Editing a nanobody against a secretion system sorting domain

The target is the secretion system C-terminal sorting domain-containing protein from Candidatus Coatesbacteria bacterium RBG_13_66_14.

Target sequence: MNFPGPRGKLALSVYPSPASGSFTVDYTLPVDGRISISLYDLSGRRVATLLDEETAAGRHELTYDASPLLPGVYLVHFDTDAGSLTRRVVVAR

Starting nanobody, numbered sequentially along the chain: QVQLQESGGGLVQAGGSLKLSCTASGLTFSDYGFGWFRQIARKKREFVASINSSGSNTNYLDSVKGRFIISRDDAKNTLYLQMNSLKPEDTAVYYCAAADDDGHLYLEIAYSYWGQGTQVTVSS

Co-folded model of the target and the binder:
């Protein structure tokens, strides 16, 4: 589990990894704004959009049901006006 | 605030050389992997080269292997791309980028911070 940084620090943590059903995306936005969180496979193809909306500054989390996904390594991409972060998650059965 | 600034681009004859620099501020340089990407007009930005945070692993686009050398100088917070034996098809805007996770540095989405780019033009 990652602790959020101070206000004004972009952060992303994804757990558990490996995930056997769902995983949690824990993210911190430094300034109010529109963000997106998407899931990519290792070929760089987007396989899901988890969130795309205006979001208040601060720490947030969401849970994504990964049960439809094939086992493998995926990338969670958090994109904001302040920058972007990417974290690996392993989906297992 | 993290900033990446490229320099060293310009016009060069085919067969010539250029060395690009990318200075980074607002981050702990040694914690980051870095990559160079290029965008040829009206095409998708493509991976050129990467170097991991320790400097132990480098990767290259096949078409630049043996001609381009990525390196880093952590004491100067600077990333380099030595480009030799340049060809007209190397003409592009070159971008440096920083990732705080060393995995999958060939993928554009792995990178958190990007420079504004520097133009390299190779004339025949």
């Amino acid at each position: 589990m990652n602790f959020p940084g101070p206000r004004g620090k972009l952060a992303l943590s994804v757990y558990p990894s490996p995930a056997s059903g769902s995983f949690t995306v824990d993210y911190t936005l430094p300034v109010d704004g529109r963000i997106s969180i998407s899931l990519y496979d290792l070929s760089g193809r987007r396989v899901a959009t988890l969130l795309d909306e205006e979001t208040a500054a601060g720490r947030h989390e969401l849970t994504y049901d990964a049960s439809p996904l094939l086992p493998g390594v995926y990338l969670v991409h958090f994109d904001t006006d302040a920058g972007s972060l990417t974290r690996r998650v392993v989906v297992a059965r | 605030q993290v900033q990446l600034q490229e320099s060293g681009g310009g016009l060069v004859q085919a067969g010539g050389s250029l060395k690009l620099s990318c200075t980074a501020s607002g981050l702990t340089f040694s914690d980051y992997g870095f990559g160079w990407f290029r965008q040829i007009a009206r095409k998708k930005r493509e991976f050129v080269a990467s170097i991991n945070s320790s400097g132990s692993n480098t990767n290259y686009l096949d078409s630049v292997k043996g001609r381009f050398i990525i390196s880093r100088d952590d004491a100067k917070n600077t990333l380099y791309l030595q480009m030799n034996s340049l060809k007209p098809e190397d003409t592009a805007v070159y971008y440096c980028a920083a990732a705080d996770d060393d995995g999958h540095l060939y993928l554009e989405i792995a990178y958190s911070y990007w420079g504004q780019g520097t133009q390299v033009t190779v004339s025949s």

However plausible they seem, the structures and binding effects here are computed, not measured.

Variant 1. Does the binder edit H104Y send binding up, down, or leave it flat? Prediction: Up. In the binder's CDR3 loop, H104 rests against the target's L42 and R88. Tyrosine keeps that footing and also reaches the target's V73 and L75. Trading a polar imidazole for a side chain that meets this hydrophobic patch probably explains the gain. H104Y enters the baseline, the best design so far.

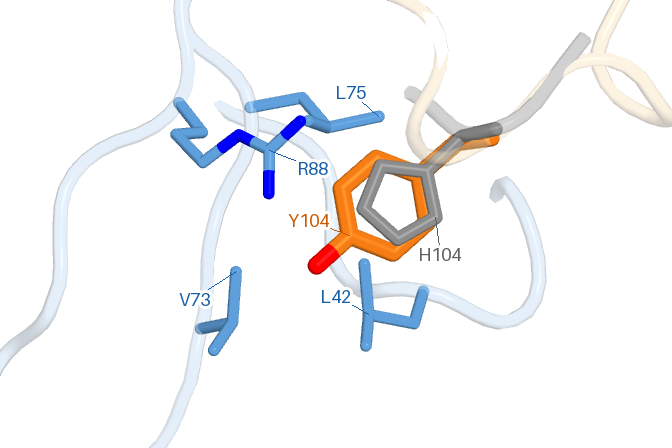
H104Y beside target residues L42, V73, L75 and R88, with the old side chain gray, the new one orange and the target's residues blue. Each close-up shows one of several predicted models, with close polar atoms joined by dashes; the text goes by what most predictions agree on, which may be fewer bonds.

Variant 2. Is Y106I good or bad news for binding? Prediction: Bad news. In the baseline, Y106 of CDR3 hydrogen-bonds to the backbone of the target's L42. With isoleucine, the binder has no reliable modelled placement. An aliphatic side chain cannot form that bond, which may be the reason. Y106 stays.

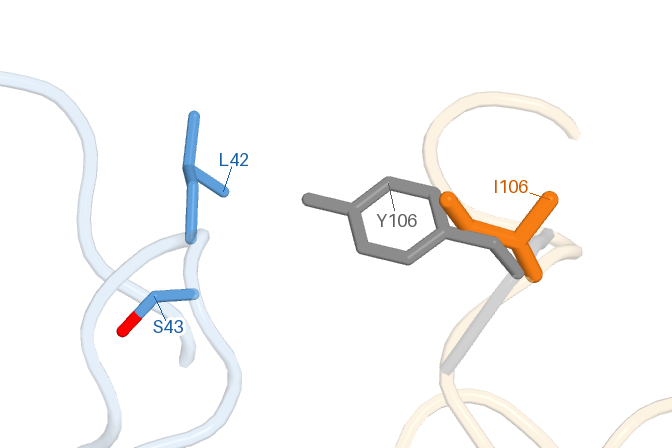
Y106I with target residues L42 and S43.

Variant 3. Up, down, or flat: binding after D31E and Y104A? Prediction: Flat. Binder position 31, in CDR1, has no lasting target contact with either acid. A104 keeps the target's L75 but gives up L42, V73 and R88. Elsewhere, the binder's D101 settles against R88 and its L107 against L42, while its I109 loses H77. The new contacts may offset the losses, so a ring at 104 does not appear essential. Neither edit is kept.

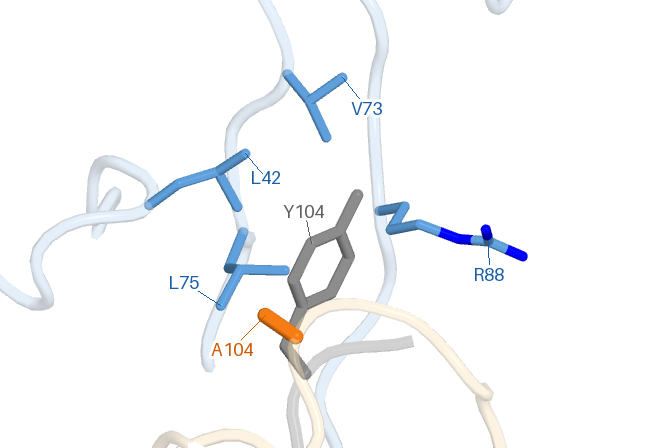
Y104A with target residues L42, V73, L75 and R88.

Variant 4. What do L107S and S112H do to the strength of the complex? Prediction: They weaken it greatly. The binder's L107 brushes the target's D41–G44 loop and L75, and its S112 hydrogen-bonds to the backbone of the target's S84. The variant has no dependable pose. Serine may remove useful hydrophobic cover, or histidine may be too bulky for the backbone bond, but the paired edits leave this unresolved. Both are dropped.

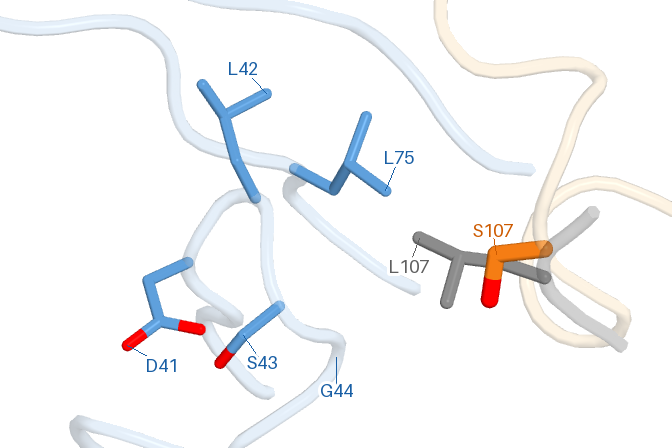
L107S with target residues D41, L42, S43, G44 and L75.

Variant 5. Is the variant with Y111F and S112N expected to keep, gain or lose binding? Prediction: Likely to lose it. The baseline's Y111 only grazes the target's S84, whose backbone bonds to the binder's S112. Both edits remove a hydroxyl, and the resulting pose is uncertain. Asparagine can hydrogen-bond, but perhaps not with serine's short reach. Neither edit can be blamed alone, and the baseline stands.

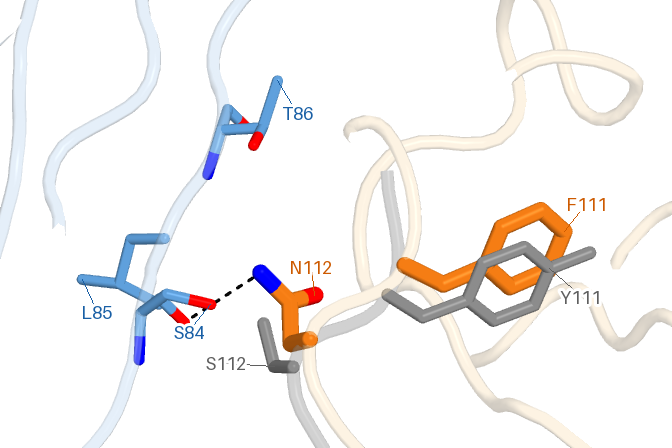
S112N and Y111F with target residues S84, L85 and T86.

Variant 6. Do Y111Q and S112T send binding up, down, or leave it flat? Prediction: Down. These edits alter the same binder residues beside the target's S84, and again no convincing pose emerges. Threonine retains a hydroxyl, so that group at 112 is not enough to preserve binding here. Its extra methyl, or the loss of the ring at 111, could be responsible. Both edits are discarded.

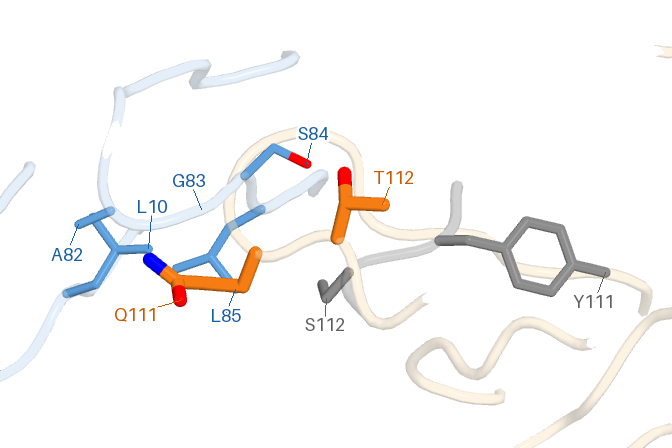
S112T and Y111Q, laid onto the baseline's pose, with target residues L10, A82, G83, S84 and L85.

Variant 7. Are Y106H and L107P good or bad news for binding? Prediction: Very bad news. The baseline's Y106 and L107 meet the target's loop around L42, whereas the variant cannot be placed with confidence. Histidine may be too short to reproduce tyrosine's hydrogen bond, and proline both removes leucine's reach and restricts the CDR3 backbone. The baseline is unchanged.

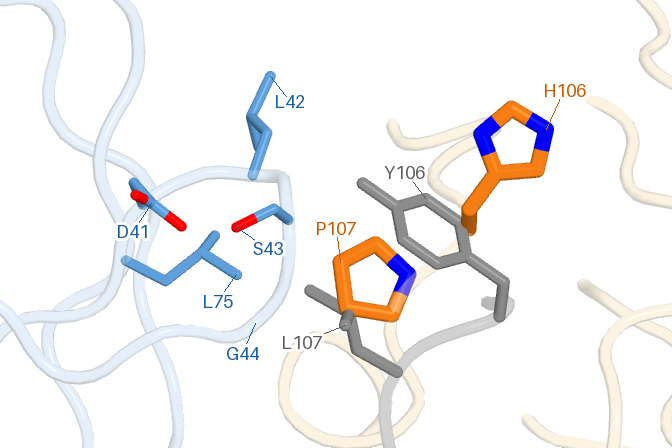
L107P and Y106H with target residues D41, L42, S43, G44 and L75.

Variant 8. Up, down, or flat: binding after D101Q and L107N? Prediction: Far down. In the baseline, D101 of CDR3 forms a salt bridge with the target's R88, and L107 lies lightly against the target's loop. The edits neutralize the acid and make the hydrophobic residue polar, leaving no trustworthy pose. Either could matter, although the similarly large losses in variants 4 and 7 cast suspicion on replacing L107. Neither is kept.

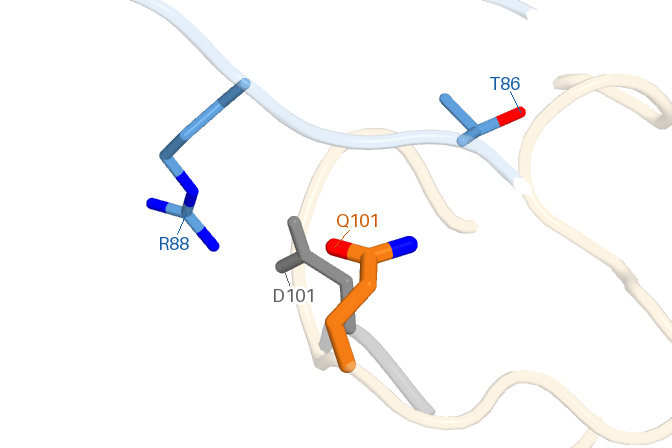
D101Q, laid onto the baseline's pose, with target residues T86 and R88.

Variant 9. What do D101E and G103Y do to the strength of the complex? Prediction: They strengthen it. The longer E101 switches its salt bridge from the target's R88 to R87 and also lies against that arginine. The binder's G103 scarcely meets R88, but Y103 rests on it, while Y104 loses its own R88 contact. An acid for one arginine and an aromatic ring for the other plausibly suit this basic stretch, though the credit cannot be divided. Both edits join the baseline.

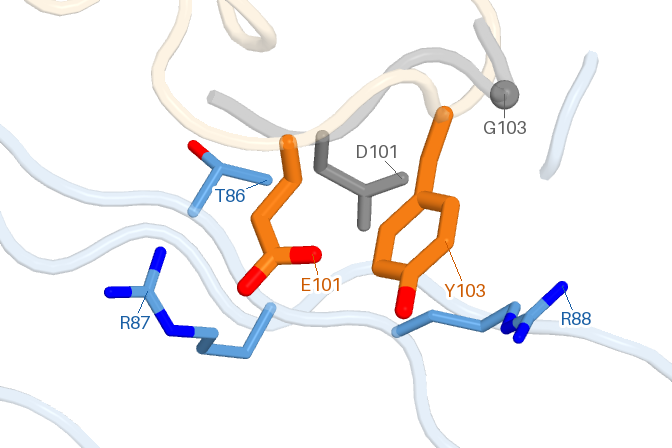
D101E and G103Y with target residues T86, R87 and R88.

Variant 10. Is the variant with D100E and Y103N expected to keep, gain or lose binding? Prediction: Likely to lose it. Binder position 100 keeps its salt bridge with the target's R87, but the neighbouring E101 loses its own. N103 only skims the target's R88, where tyrosine sat firmly, and Y104 slips off the target's V73. The longer acid may displace its neighbour, or the smaller residue at 103 may loosen the loop. D100 and Y103 stay.

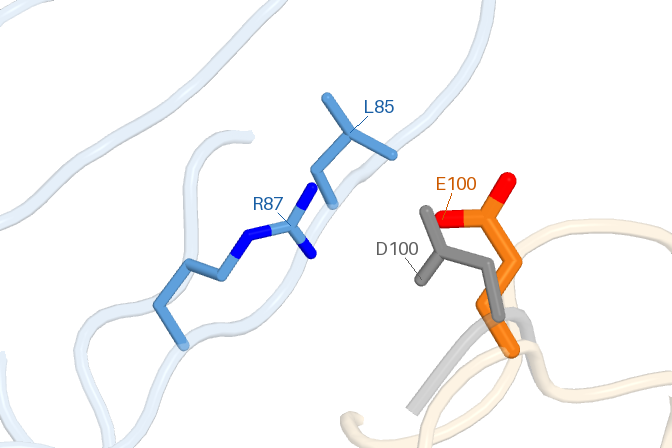
D100E with target residues L85 and R87.

Variant 11. Do Y106F and L107H send binding up, down, or leave it flat? Prediction: Far down. The baseline now holds the target's L42 through both Y106's hydrogen bond and L107's packing. The variant has no reliable pose. Phenylalanine lacks the bonding hydroxyl, and histidine puts a polar ring against a hydrophobic side chain, so both holds may suffer. Both edits are dropped.

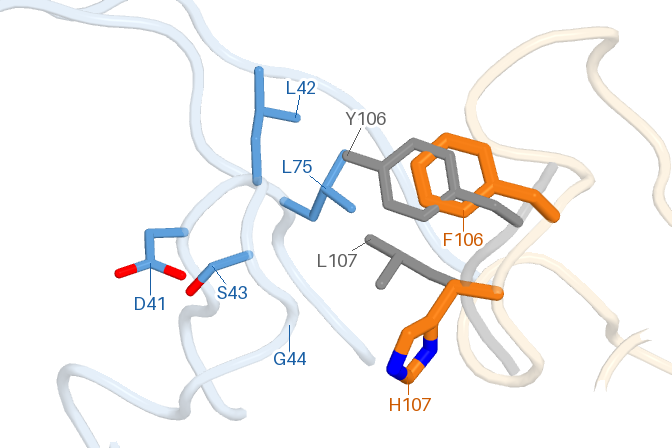
L107H and Y106F with target residues D41, L42, S43, G44 and L75.

Variant 12. Are Y103I and Y106V good or bad news for binding? Prediction: Bad news. I103 contacts the target's L75 and T86 instead of R88, while V106 loses the bond to L42 and finds no stable partner. The binder's Y104 also leaves V73 and L75, and its Y111 loses a backbone hydrogen bond to the target's S84. The new packing apparently fails to repay these losses. The baseline stands.

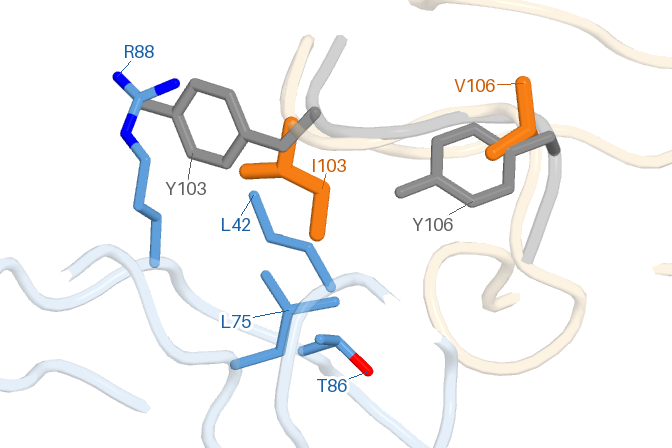
Y103I and Y106V with target residues L42, L75, T86 and R88.

Variant 13. Up, down, or flat: binding after Y106M? Prediction: Down. Methionine is long and flexible, but it makes no persistent target contact in place of tyrosine's bond to the L42 backbone. Together with Y106I, this single edit suggests that hydrophobic bulk is insufficient here and that a well-placed hydrogen-bond partner matters. Y106 stays.

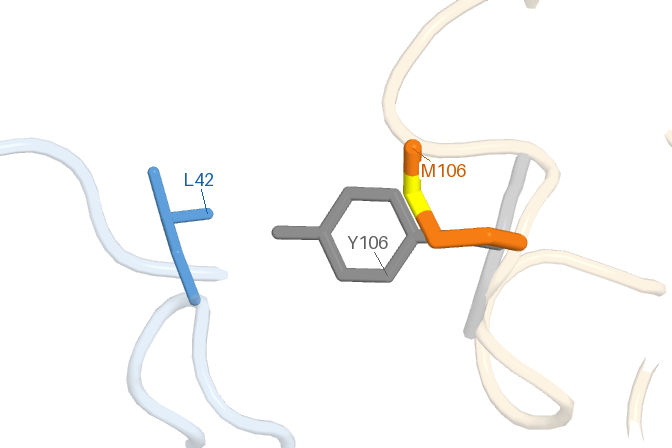
Y106M with target residue L42.

Variant 14. What does A110M do to the strength of the complex? Prediction: It strengthens it greatly. A110, in CDR3, hardly reaches the target's T86, whereas methionine lies against both T86 and L75. The binder's Y103 also gains contact with L75 and a hydrogen bond to the backbone of R88, although Y111 loses its backbone bond to S84. The flexible, nonpolar side chain probably fills space over the target's strands and helps seat the rest of the loop. A110M enters the baseline.

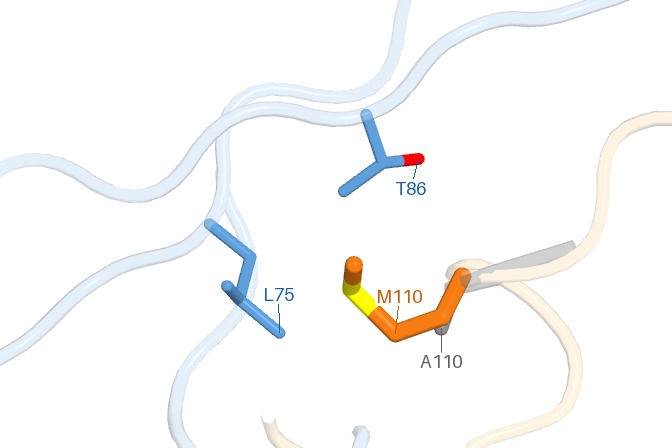
A110M with target residues L75 and T86.

Variant 15. Is the variant with I109R and Y111S expected to keep, gain or lose binding? Prediction: Likely to lose much of it. The binder's I109 nestles against the target's Y40, L75 and H77, and its backbone hydrogen-bonds to H77 and T86. Y111 only brushes the target's S84. The edited binder has no credible pose. Putting a charge into I109's largely hydrophobic site is the likelier cause, though Y111S may contribute. Neither edit is kept.

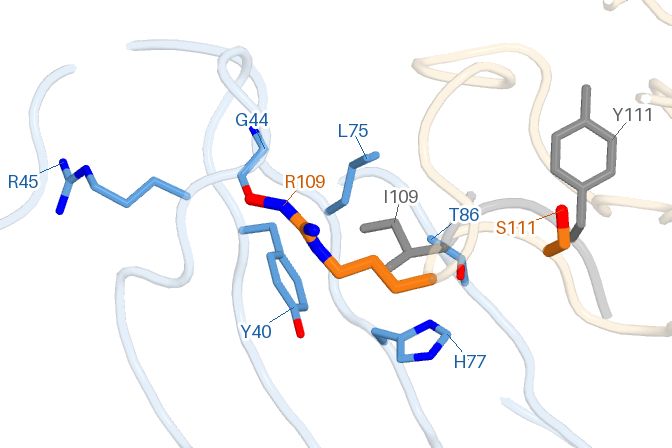
I109R and Y111S with target residues Y40, G44, R45, L75, H77 and T86.

Variant 16. Does D31E send binding up, down, or leave it flat? Prediction: Flat. Neither acid at this CDR1 position holds a contact with the target, so the extra length presumably has nothing to act on. The edit is not carried forward.

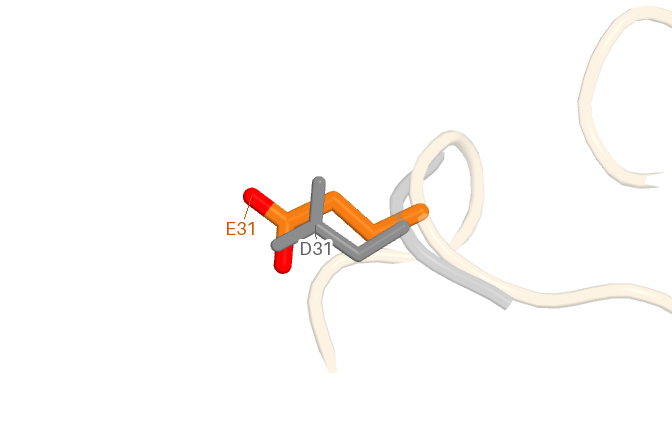
D31E, with no target residue near enough to be drawn.

The best design overall is variant 14, carrying D101E, G103Y, H104Y and A110M. Its modelled interface is confident, and it is predicted to bind far better than the starting nanobody.

Final sequence: QVQLQESGGGLVQAGGSLKLSCTASGLTFSDYGFGWFRQIARKKREFVASINSSGSNTNYLDSVKGRFIISRDDAKNTLYLQMNSLKPEDTAVYYCAAADEDYYLYLEIMYSYWGQGTQVTVSS

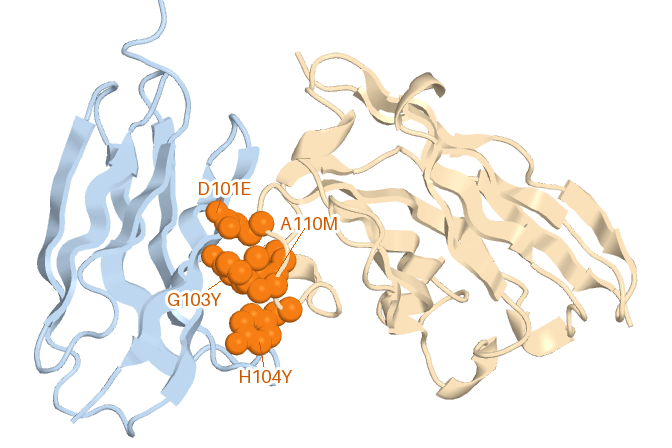
The whole final complex, with the target pale blue, the binder pale orange and the side chains that differ from the start as orange spheres.

The predictions favor a CDR3 that covers the hydrophobic surface around the target's L75. Binder I109 sits against Y40, L75 and H77, and a long nonpolar residue at 110, here methionine, spans L75 and T86. Tyrosine at 104 extends the cover to L42 and V73, though alanine is tolerated in one variant.

Around that patch, the predictions favor acids at binder positions 100 and 101 for the target's R87, and tyrosine at 103 for R88. The target's L42 appears best served by tyrosine at 106 bonding to its backbone and leucine at 107 lying against it. Small serine at 112 bonds to the backbone of the target's S84.

The predictions argue most directly against aliphatic replacements for Y106. On the evidence of paired edits only, they also discourage polar residues or proline at 107, arginine at 109, larger residues at 112, and replacing Y103 or Y111.